A serine in a short loop, just past the end of a helix, is the most distinctive residue of this site: a small polar side chain among mostly nonpolar neighbors. It belongs to the target, the UPF0235 protein CTLon_0641 from Chlamydia trachomatis serovar L2b. The binder is a 125-residue nanobody. Every structure and binding outcome here is a computer prediction, and none comes from an experiment.

Target sequence: MRFLLKLLSKEKENILLEGFWVLEVRVTTKARENRVVCLEDGILRVRVTEVPEKGKANDAVVALLANFLSIPKSDVTLIAGEASRRKKVLLPRSIKAFLLEQFPSESSSTTGKKS

Starting nanobody: QVQLQESGGGLVQAGGSLRLSCAASGRTKSILLMGWFRQAPGKEREFVATINVIIGRTYYTDSVKGRFTISRDNAKNTVYLQMNSLKPDDTAVYYCAARSLGGKGITRPEDYDYWGQGTQVTVSS

Numbering is sequential along each chain, with no antibody scheme, and the serine is target S70. All mutations are in the binder. Each variant is built from and compared with the parent sequence, the best design up to that point.

## Y59->H and R99->N

Binder Y59, in CDR2, grazes target S70, I71 and P72, while R99, in CDR3, hydrogen-bonds to S70. Introducing Y59->H and R99->N is predicted to lower binding sharply. No reliable pose emerges. Asparagine may be too short to reach S70, but the two mutations cannot be judged separately.

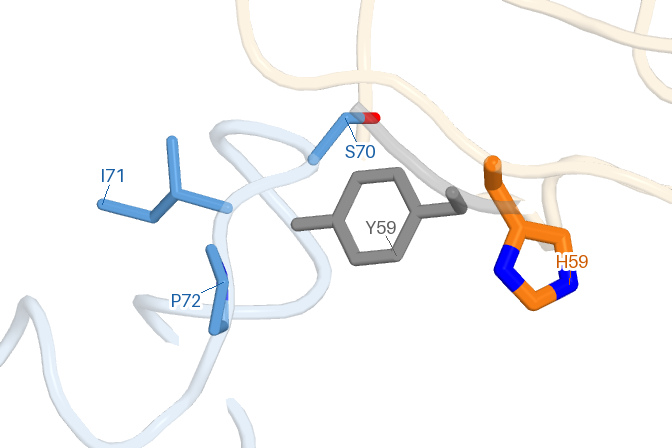
Y59->H near target S70, I71 and P72, with the old side chain gray, the new one orange and target residues blue. These views use one predicted model apiece and draw its polar contacts as dashes; the text counts only contacts that most of the models share.

## L32->P and V53->I

Binder L32, in CDR1, rests against target L69, S70 and F98; V53, in CDR2, has no lasting contact. Where L32->P and V53->I are made, predicted affinity falls steeply. The binder cannot be placed with confidence. Proline shortens the side chain and constrains the backbone, making it the likelier cause, though this pair cannot establish that.

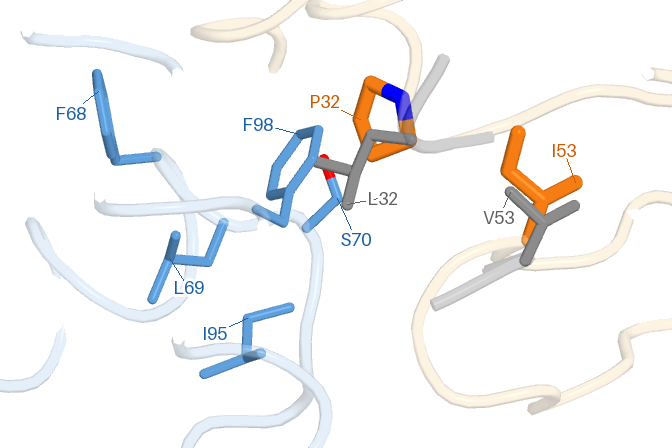
L32->P and V53->I, with target F68, L69, S70, I95 and F98.

## K29->L and R57->K

Binder K29, in CDR1, lies against target E101. R57, in CDR2, packs against target P72 and forms a salt bridge with D75. One would expect the K29->L, R57->K variant to bind far more weakly than the parent sequence. Its pose is uncertain. Leucine removes a positive charge beside a glutamate, and lysine lacks arginine's broad, flat tip; either could matter.

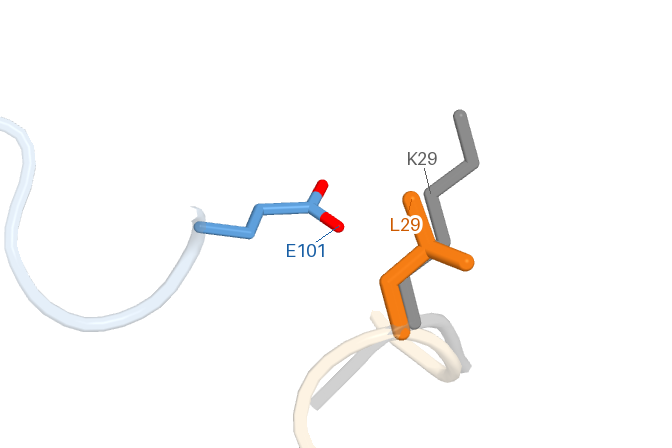
K29->L beside target E101, with the variant overlaid on the earlier design's pose.

## L32->M and G105->L

Binder L32 contacts target L69, S70 and F98, and G105, in CDR3, only brushes target N67. Predicted affinity for the L32->M, G105->L variant goes down a long way. M32 keeps the same partners and L105 finds no stable one, so the contacts explain little. Methionine's flexibility or the loss of glycine's backbone freedom could be responsible.

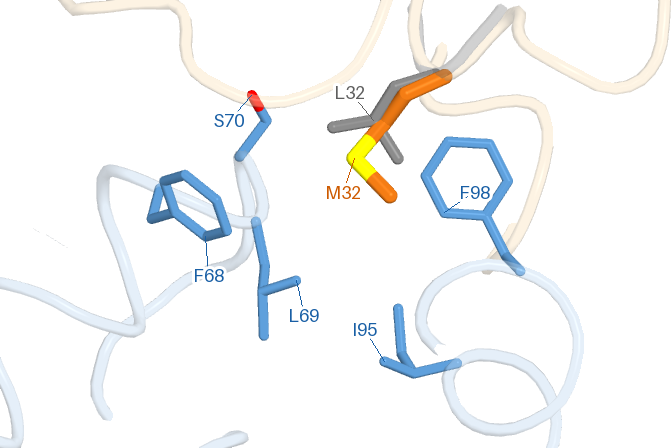
L32->M among target F68, L69, S70, I95 and F98.

## L32->P

This variant changes only binder L32, the leucine against target L69, S70 and F98. Variant L32->P behaves in the prediction as a badly compromised binder, with no trustworthy pose. Proline is therefore enough to cause such a loss without V53->I. It probably covers less of the nonpolar patch and may also distort CDR1.

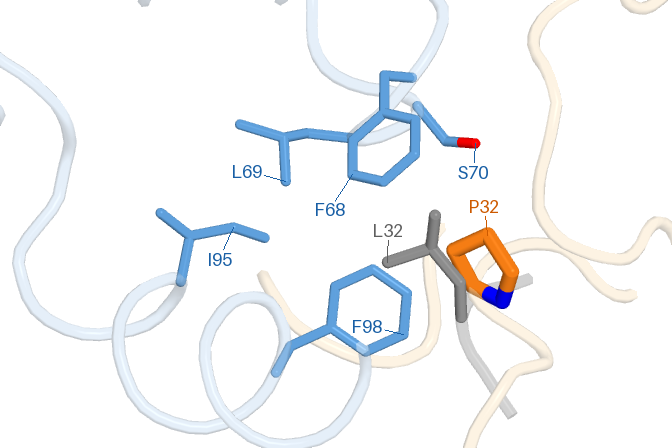
L32->P with target F68, L69, S70, I95 and F98.

## G103->R

Binder G103, in CDR3, hydrogen-bonds to target N67 through its backbone. Introducing G103->R is expected to weaken binding greatly, and no dependable pose results. Arginine could in principle make the same backbone bond, so the likely problem is loop shape: glycine can adopt angles that strain other residues.

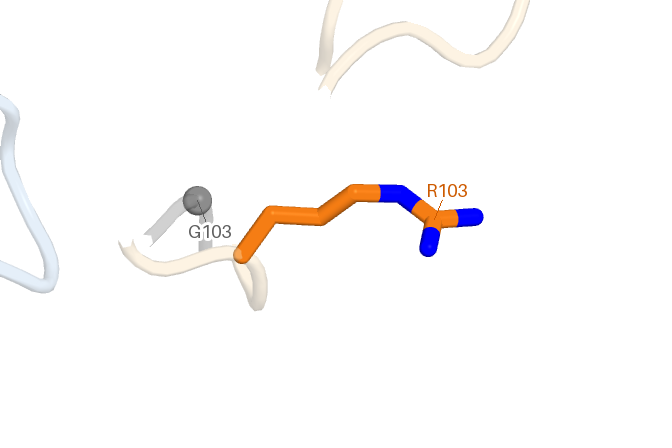
G103->R, with no target residue near enough to be drawn.

## K29->M and R99->L

Binder K29 touches target E101, and R99 hydrogen-bonds to target S70. Where K29->M and R99->L are made, computed affinity drops heavily. The complex has no convincing arrangement. Both mutations remove a positive charge, and leucine's side chain cannot hydrogen-bond to serine, but their shares of the loss are unknown.

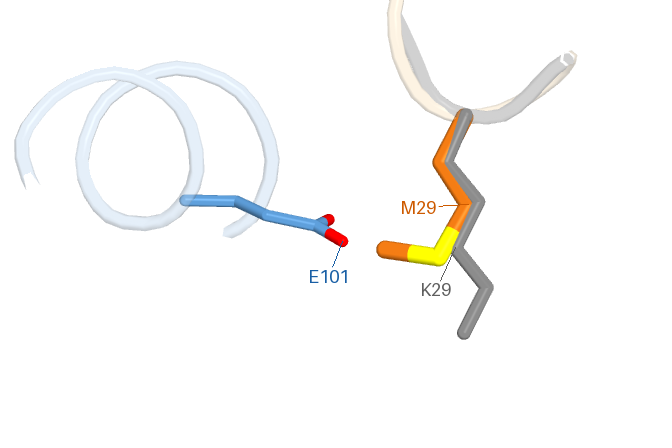
K29->M near target E101, with the variant superimposed on the earlier design's pose.

## L32->P and R57->K

Binder L32 sits on target L69, S70 and F98, while R57 engages target P72 and D75. One would expect the L32->P, R57->K variant to bind much more weakly than the parent sequence. Its placement is unreliable. Because proline alone does comparable harm, we learn only that K57 does not rescue it.

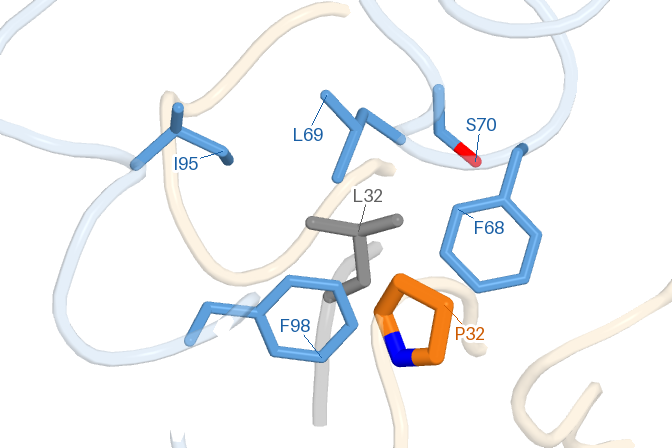
L32->P beside target F68, L69, S70, I95 and F98.

## R57->S

Binder R57 lies along target P72 and pairs with the negative charge of D75. Predicted affinity for the R57->S variant goes down. Serine only skims target S70 and P72, and the salt bridge is gone, as is the backbone hydrogen bond between binder G102 and target F68. Arginine's length and charge probably anchor this edge and help seat the rest of the binder.

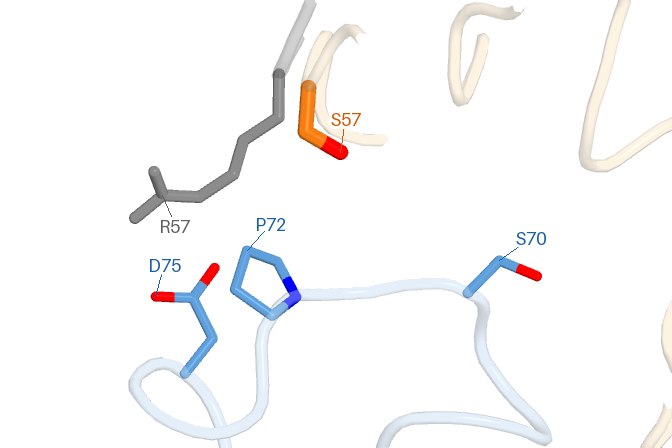
R57->S with target S70, P72 and D75.

## L32->N

Binder L32 offers a nonpolar side chain to target L69, S70 and F98. Variant L32->N is modelled as a far poorer binder, without a credible pose. Asparagine is close to leucine in shape, but its amide needs hydrogen-bond partners. Burying it against leucine and phenylalanine would probably cost it water with little in return.

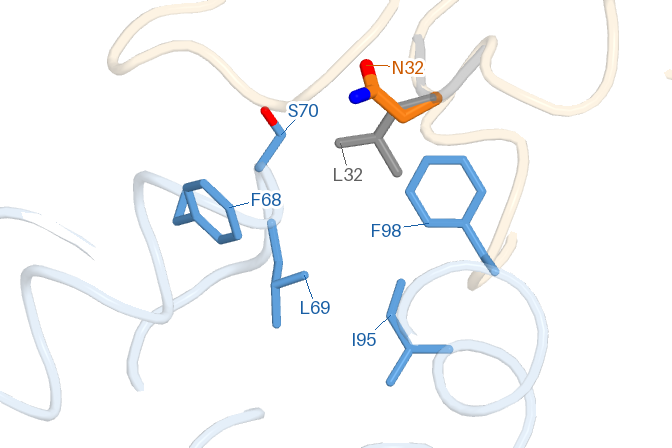
L32->N near target F68, L69, S70, I95 and F98, with the variant overlaid on the earlier design's pose.

## I55->L

Binder I55, in CDR2, packs against target I71. Introducing I55->L is predicted to reduce binding severely, and the pose becomes uncertain. The two residues are isomers, with isoleucine branching closer to the backbone. That suggests this position depends on exact shape as well as nonpolar character.

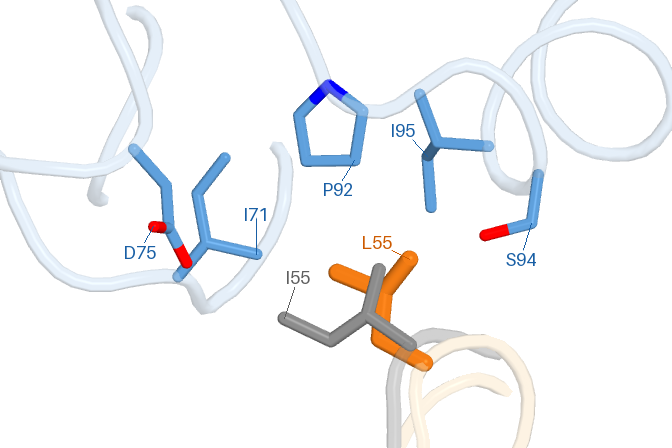
I55->L with target I71, D75, P92, S94 and I95.

## R99->T

Binder R99 reaches from CDR3 to hydrogen-bond with target S70. Where R99->T is made, predicted affinity plunges, and no firm pose is found. Threonine can hydrogen-bond, but it is short and uncharged. Like the earlier asparagine and leucine, it may lack the reach or charge this position needs, and here no second mutation clouds the result.

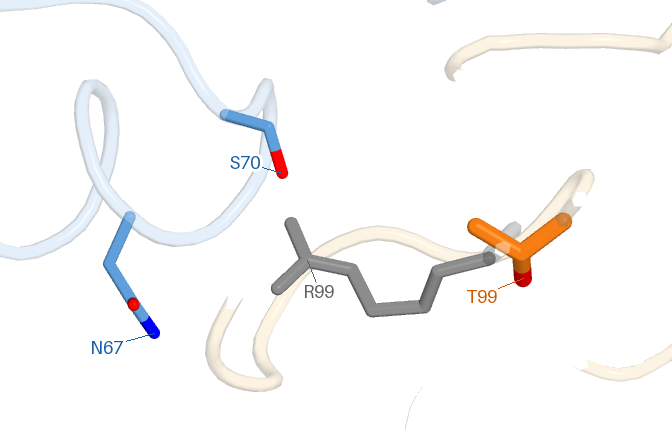
R99->T near target N67 and S70.

## L33->Q and R99->K

Binder L33, in CDR1, packs against target S70, the same residue that R99 hydrogen-bonds to. One would expect the L33->Q, R99->K variant to bind more tightly than the parent sequence, and it becomes the new parent.

Q33 keeps the packing and K99 keeps the hydrogen bond. In addition, binder L101 now touches target L99, and binder I106 touches S70. Lysine preserves length and charge with a smaller tip, which may let CDR3 settle closer, although this variant alone cannot divide the credit.

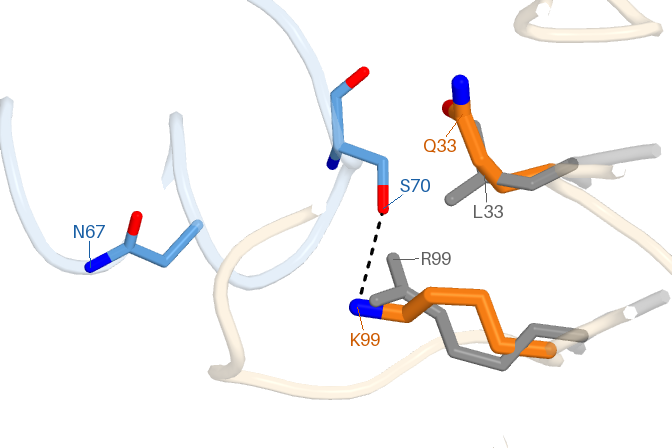
R99->K and L33->Q with target N67 and S70.

## G102->F

Binder G102, in CDR3, forms a backbone-to-backbone hydrogen bond with target F68. Predicted affinity for the G102->F variant goes down drastically, with no reliable pose. Such a bond needs the two main chains close together, probably leaving no room for an aromatic ring.

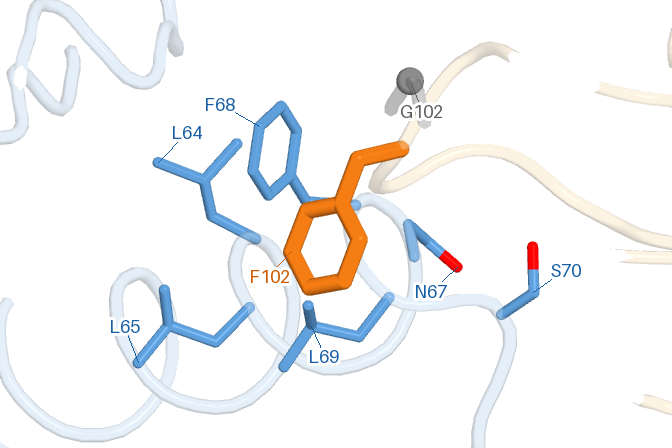
G102->F near target N67, F68, L69 and S70, with the variant superimposed on the earlier design's pose.

## Q33->Y

Binder Q33 rests against target S70. Variant Q33->Y behaves computationally as a much weaker binder and cannot be positioned confidently. Both leucine and glutamine have been accommodated here, so bulk is a likelier problem than polarity. Tyrosine's rigid ring may crowd the target loop.

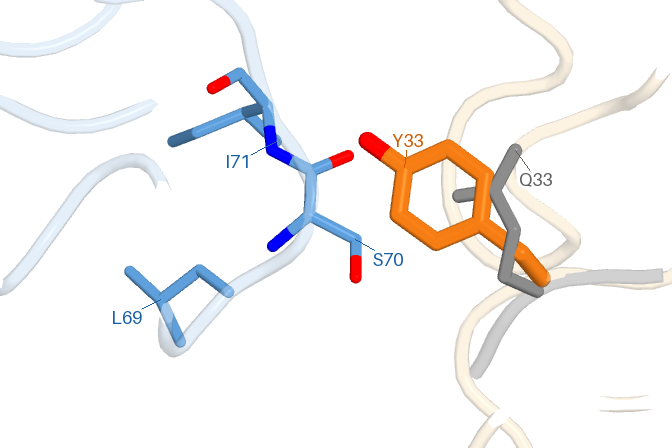
Q33->Y near target L69, S70 and I71, with the variant overlaid on the earlier design's pose.

## L32->F

Binder L32 fits against target L69, S70 and F98. Introducing L32->F is predicted to cut binding sharply, leaving the pose unresolved. Phenylalanine is nonpolar but larger and flatter than leucine. Taken with the proline, asparagine and methionine variants (the methionine one had a second mutation), this suggests a space closely matched to leucine.

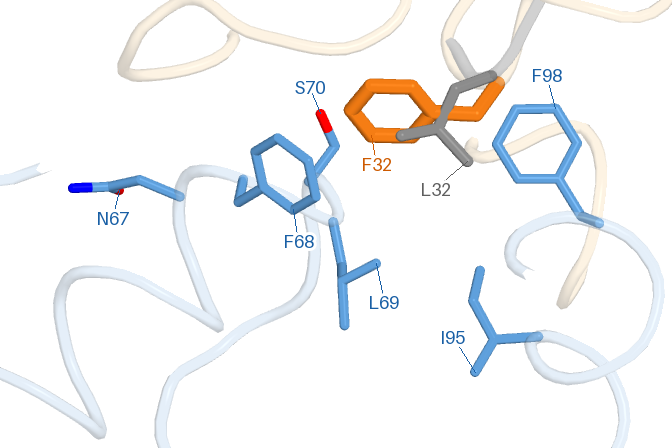
L32->F near target F68, L69, S70, I95 and F98, with the variant superimposed on the earlier design's pose.

## Q33->L

Binder Q33 contacts target S70, and this mutation restores the starting residue while keeping K99. Where Q33->L is made, predicted affinity is essentially preserved, and the parent sequence keeps Q33.

L33 still packs against S70. Binder I54 gains packing and a backbone hydrogen bond with target S94, while binder I106 loses its S70 contact. Since position 33 makes little net difference, R99->K most likely accounts for the earlier gain.

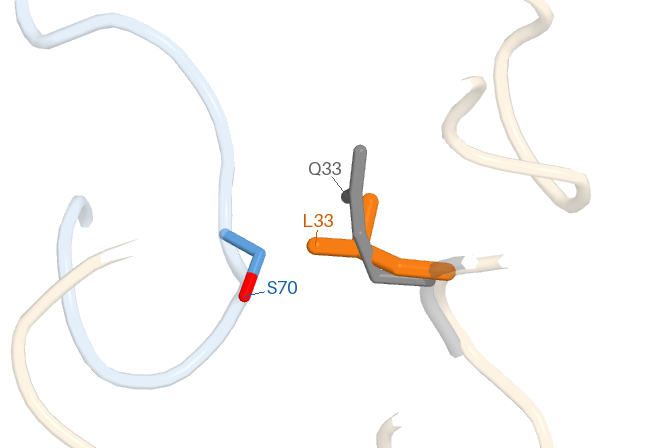
Q33->L beside target S70.

## Q33->M and I54->M

Binder Q33 touches target S70, and I54, in CDR2, packs against target I95 and F98. One would expect the Q33->M, I54->M variant to bind more weakly than the parent sequence.

Both methionines keep those partners, and M54 adds a backbone hydrogen bond to target S94, while binder I106 leaves S70. Similar shifts accompanied Q33->L at no apparent cost, so they explain little. Ordering flexible methionines may carry a penalty, but neither mutation is isolated.

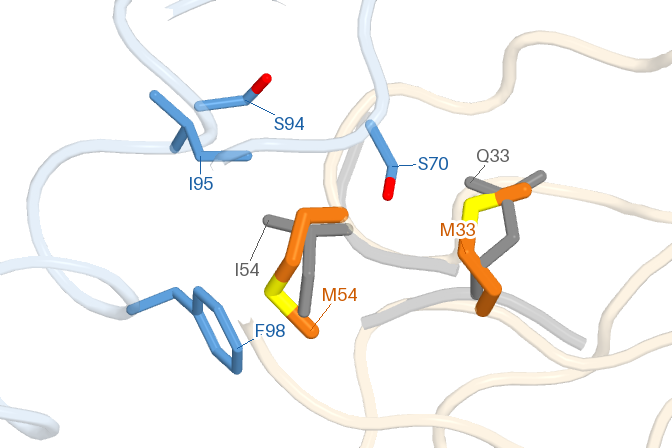
I54->M and Q33->M with target S70, S94, I95 and F98.

## S100->G

Binder S100 lies in CDR3 between K99 and L101 and makes no persistent contact with the target. Variant S100->G behaves in the prediction as an improved binder and becomes the parent sequence. G100 makes no lasting contact either, so direct interactions do not explain the gain. Glycine may let the loop bend in a way that better presents binder L101 and G102.

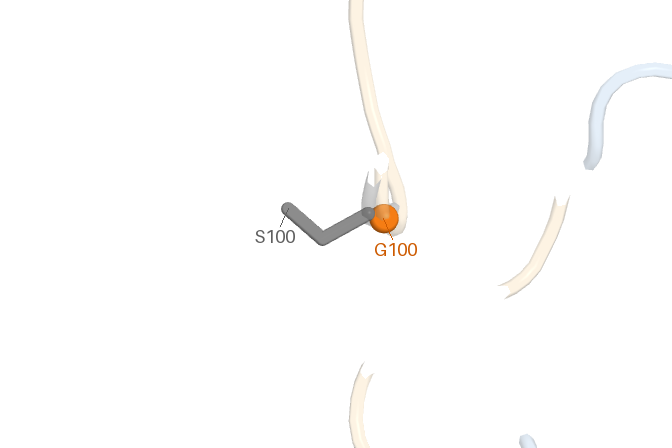
S100->G, with no target residue close enough to be drawn.

## The resulting design

The best design carries L33->Q, R99->K and S100->G. It is predicted to bind far better than the starting nanobody, with moderate confidence in the modelled interface.

Final sequence: QVQLQESGGGLVQAGGSLRLSCAASGRTKSILQMGWFRQAPGKEREFVATINVIIGRTYYTDSVKGRFTISRDNAKNTVYLQMNSLKPDDTAVYYCAAKGLGGKGITRPEDYDYWGQGTQVTVSS

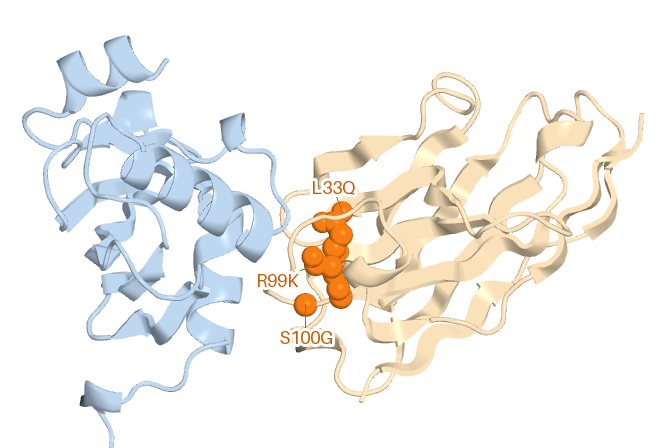
The whole final complex, with the target pale blue, the binder pale orange and side chains that differ from the start as orange spheres.

## What this target wants

The predictions favor closely fitted aliphatic side chains on the target's nonpolar surface. Binder L32 covers target L69, S70 and F98; I54 covers I95 and F98; and I55 meets I71 and I95. Binder L101, never mutated here, spans target F68, L69, F98, L99 and Q102.

Around target S70, binder N52 hydrogen-bonds to the backbone of L69 and S70, while Q33 and I106 pack against the serine. Glutamine and leucine do about equally well at binder position 33. Position 99 favors a long, positive side chain, apparently lysine over arginine, although its hydrogen bond to S70 is no longer evident in the final model.

At the edges, the predictions favor binder R57 against target P72 and D75. Binder K29 ends with a backbone hydrogen bond to target Q102, but its side chain was never tested alone. In CDR3, glycine is favored at 100, 102 and 103, with G102 bonding to the backbone of target F68.

The changes to avoid, on these predictions, are proline, asparagine or phenylalanine at binder position 32, tyrosine at 33, leucine at 55, short side chains at 57 or 99, and bulky ones at 102 or 103.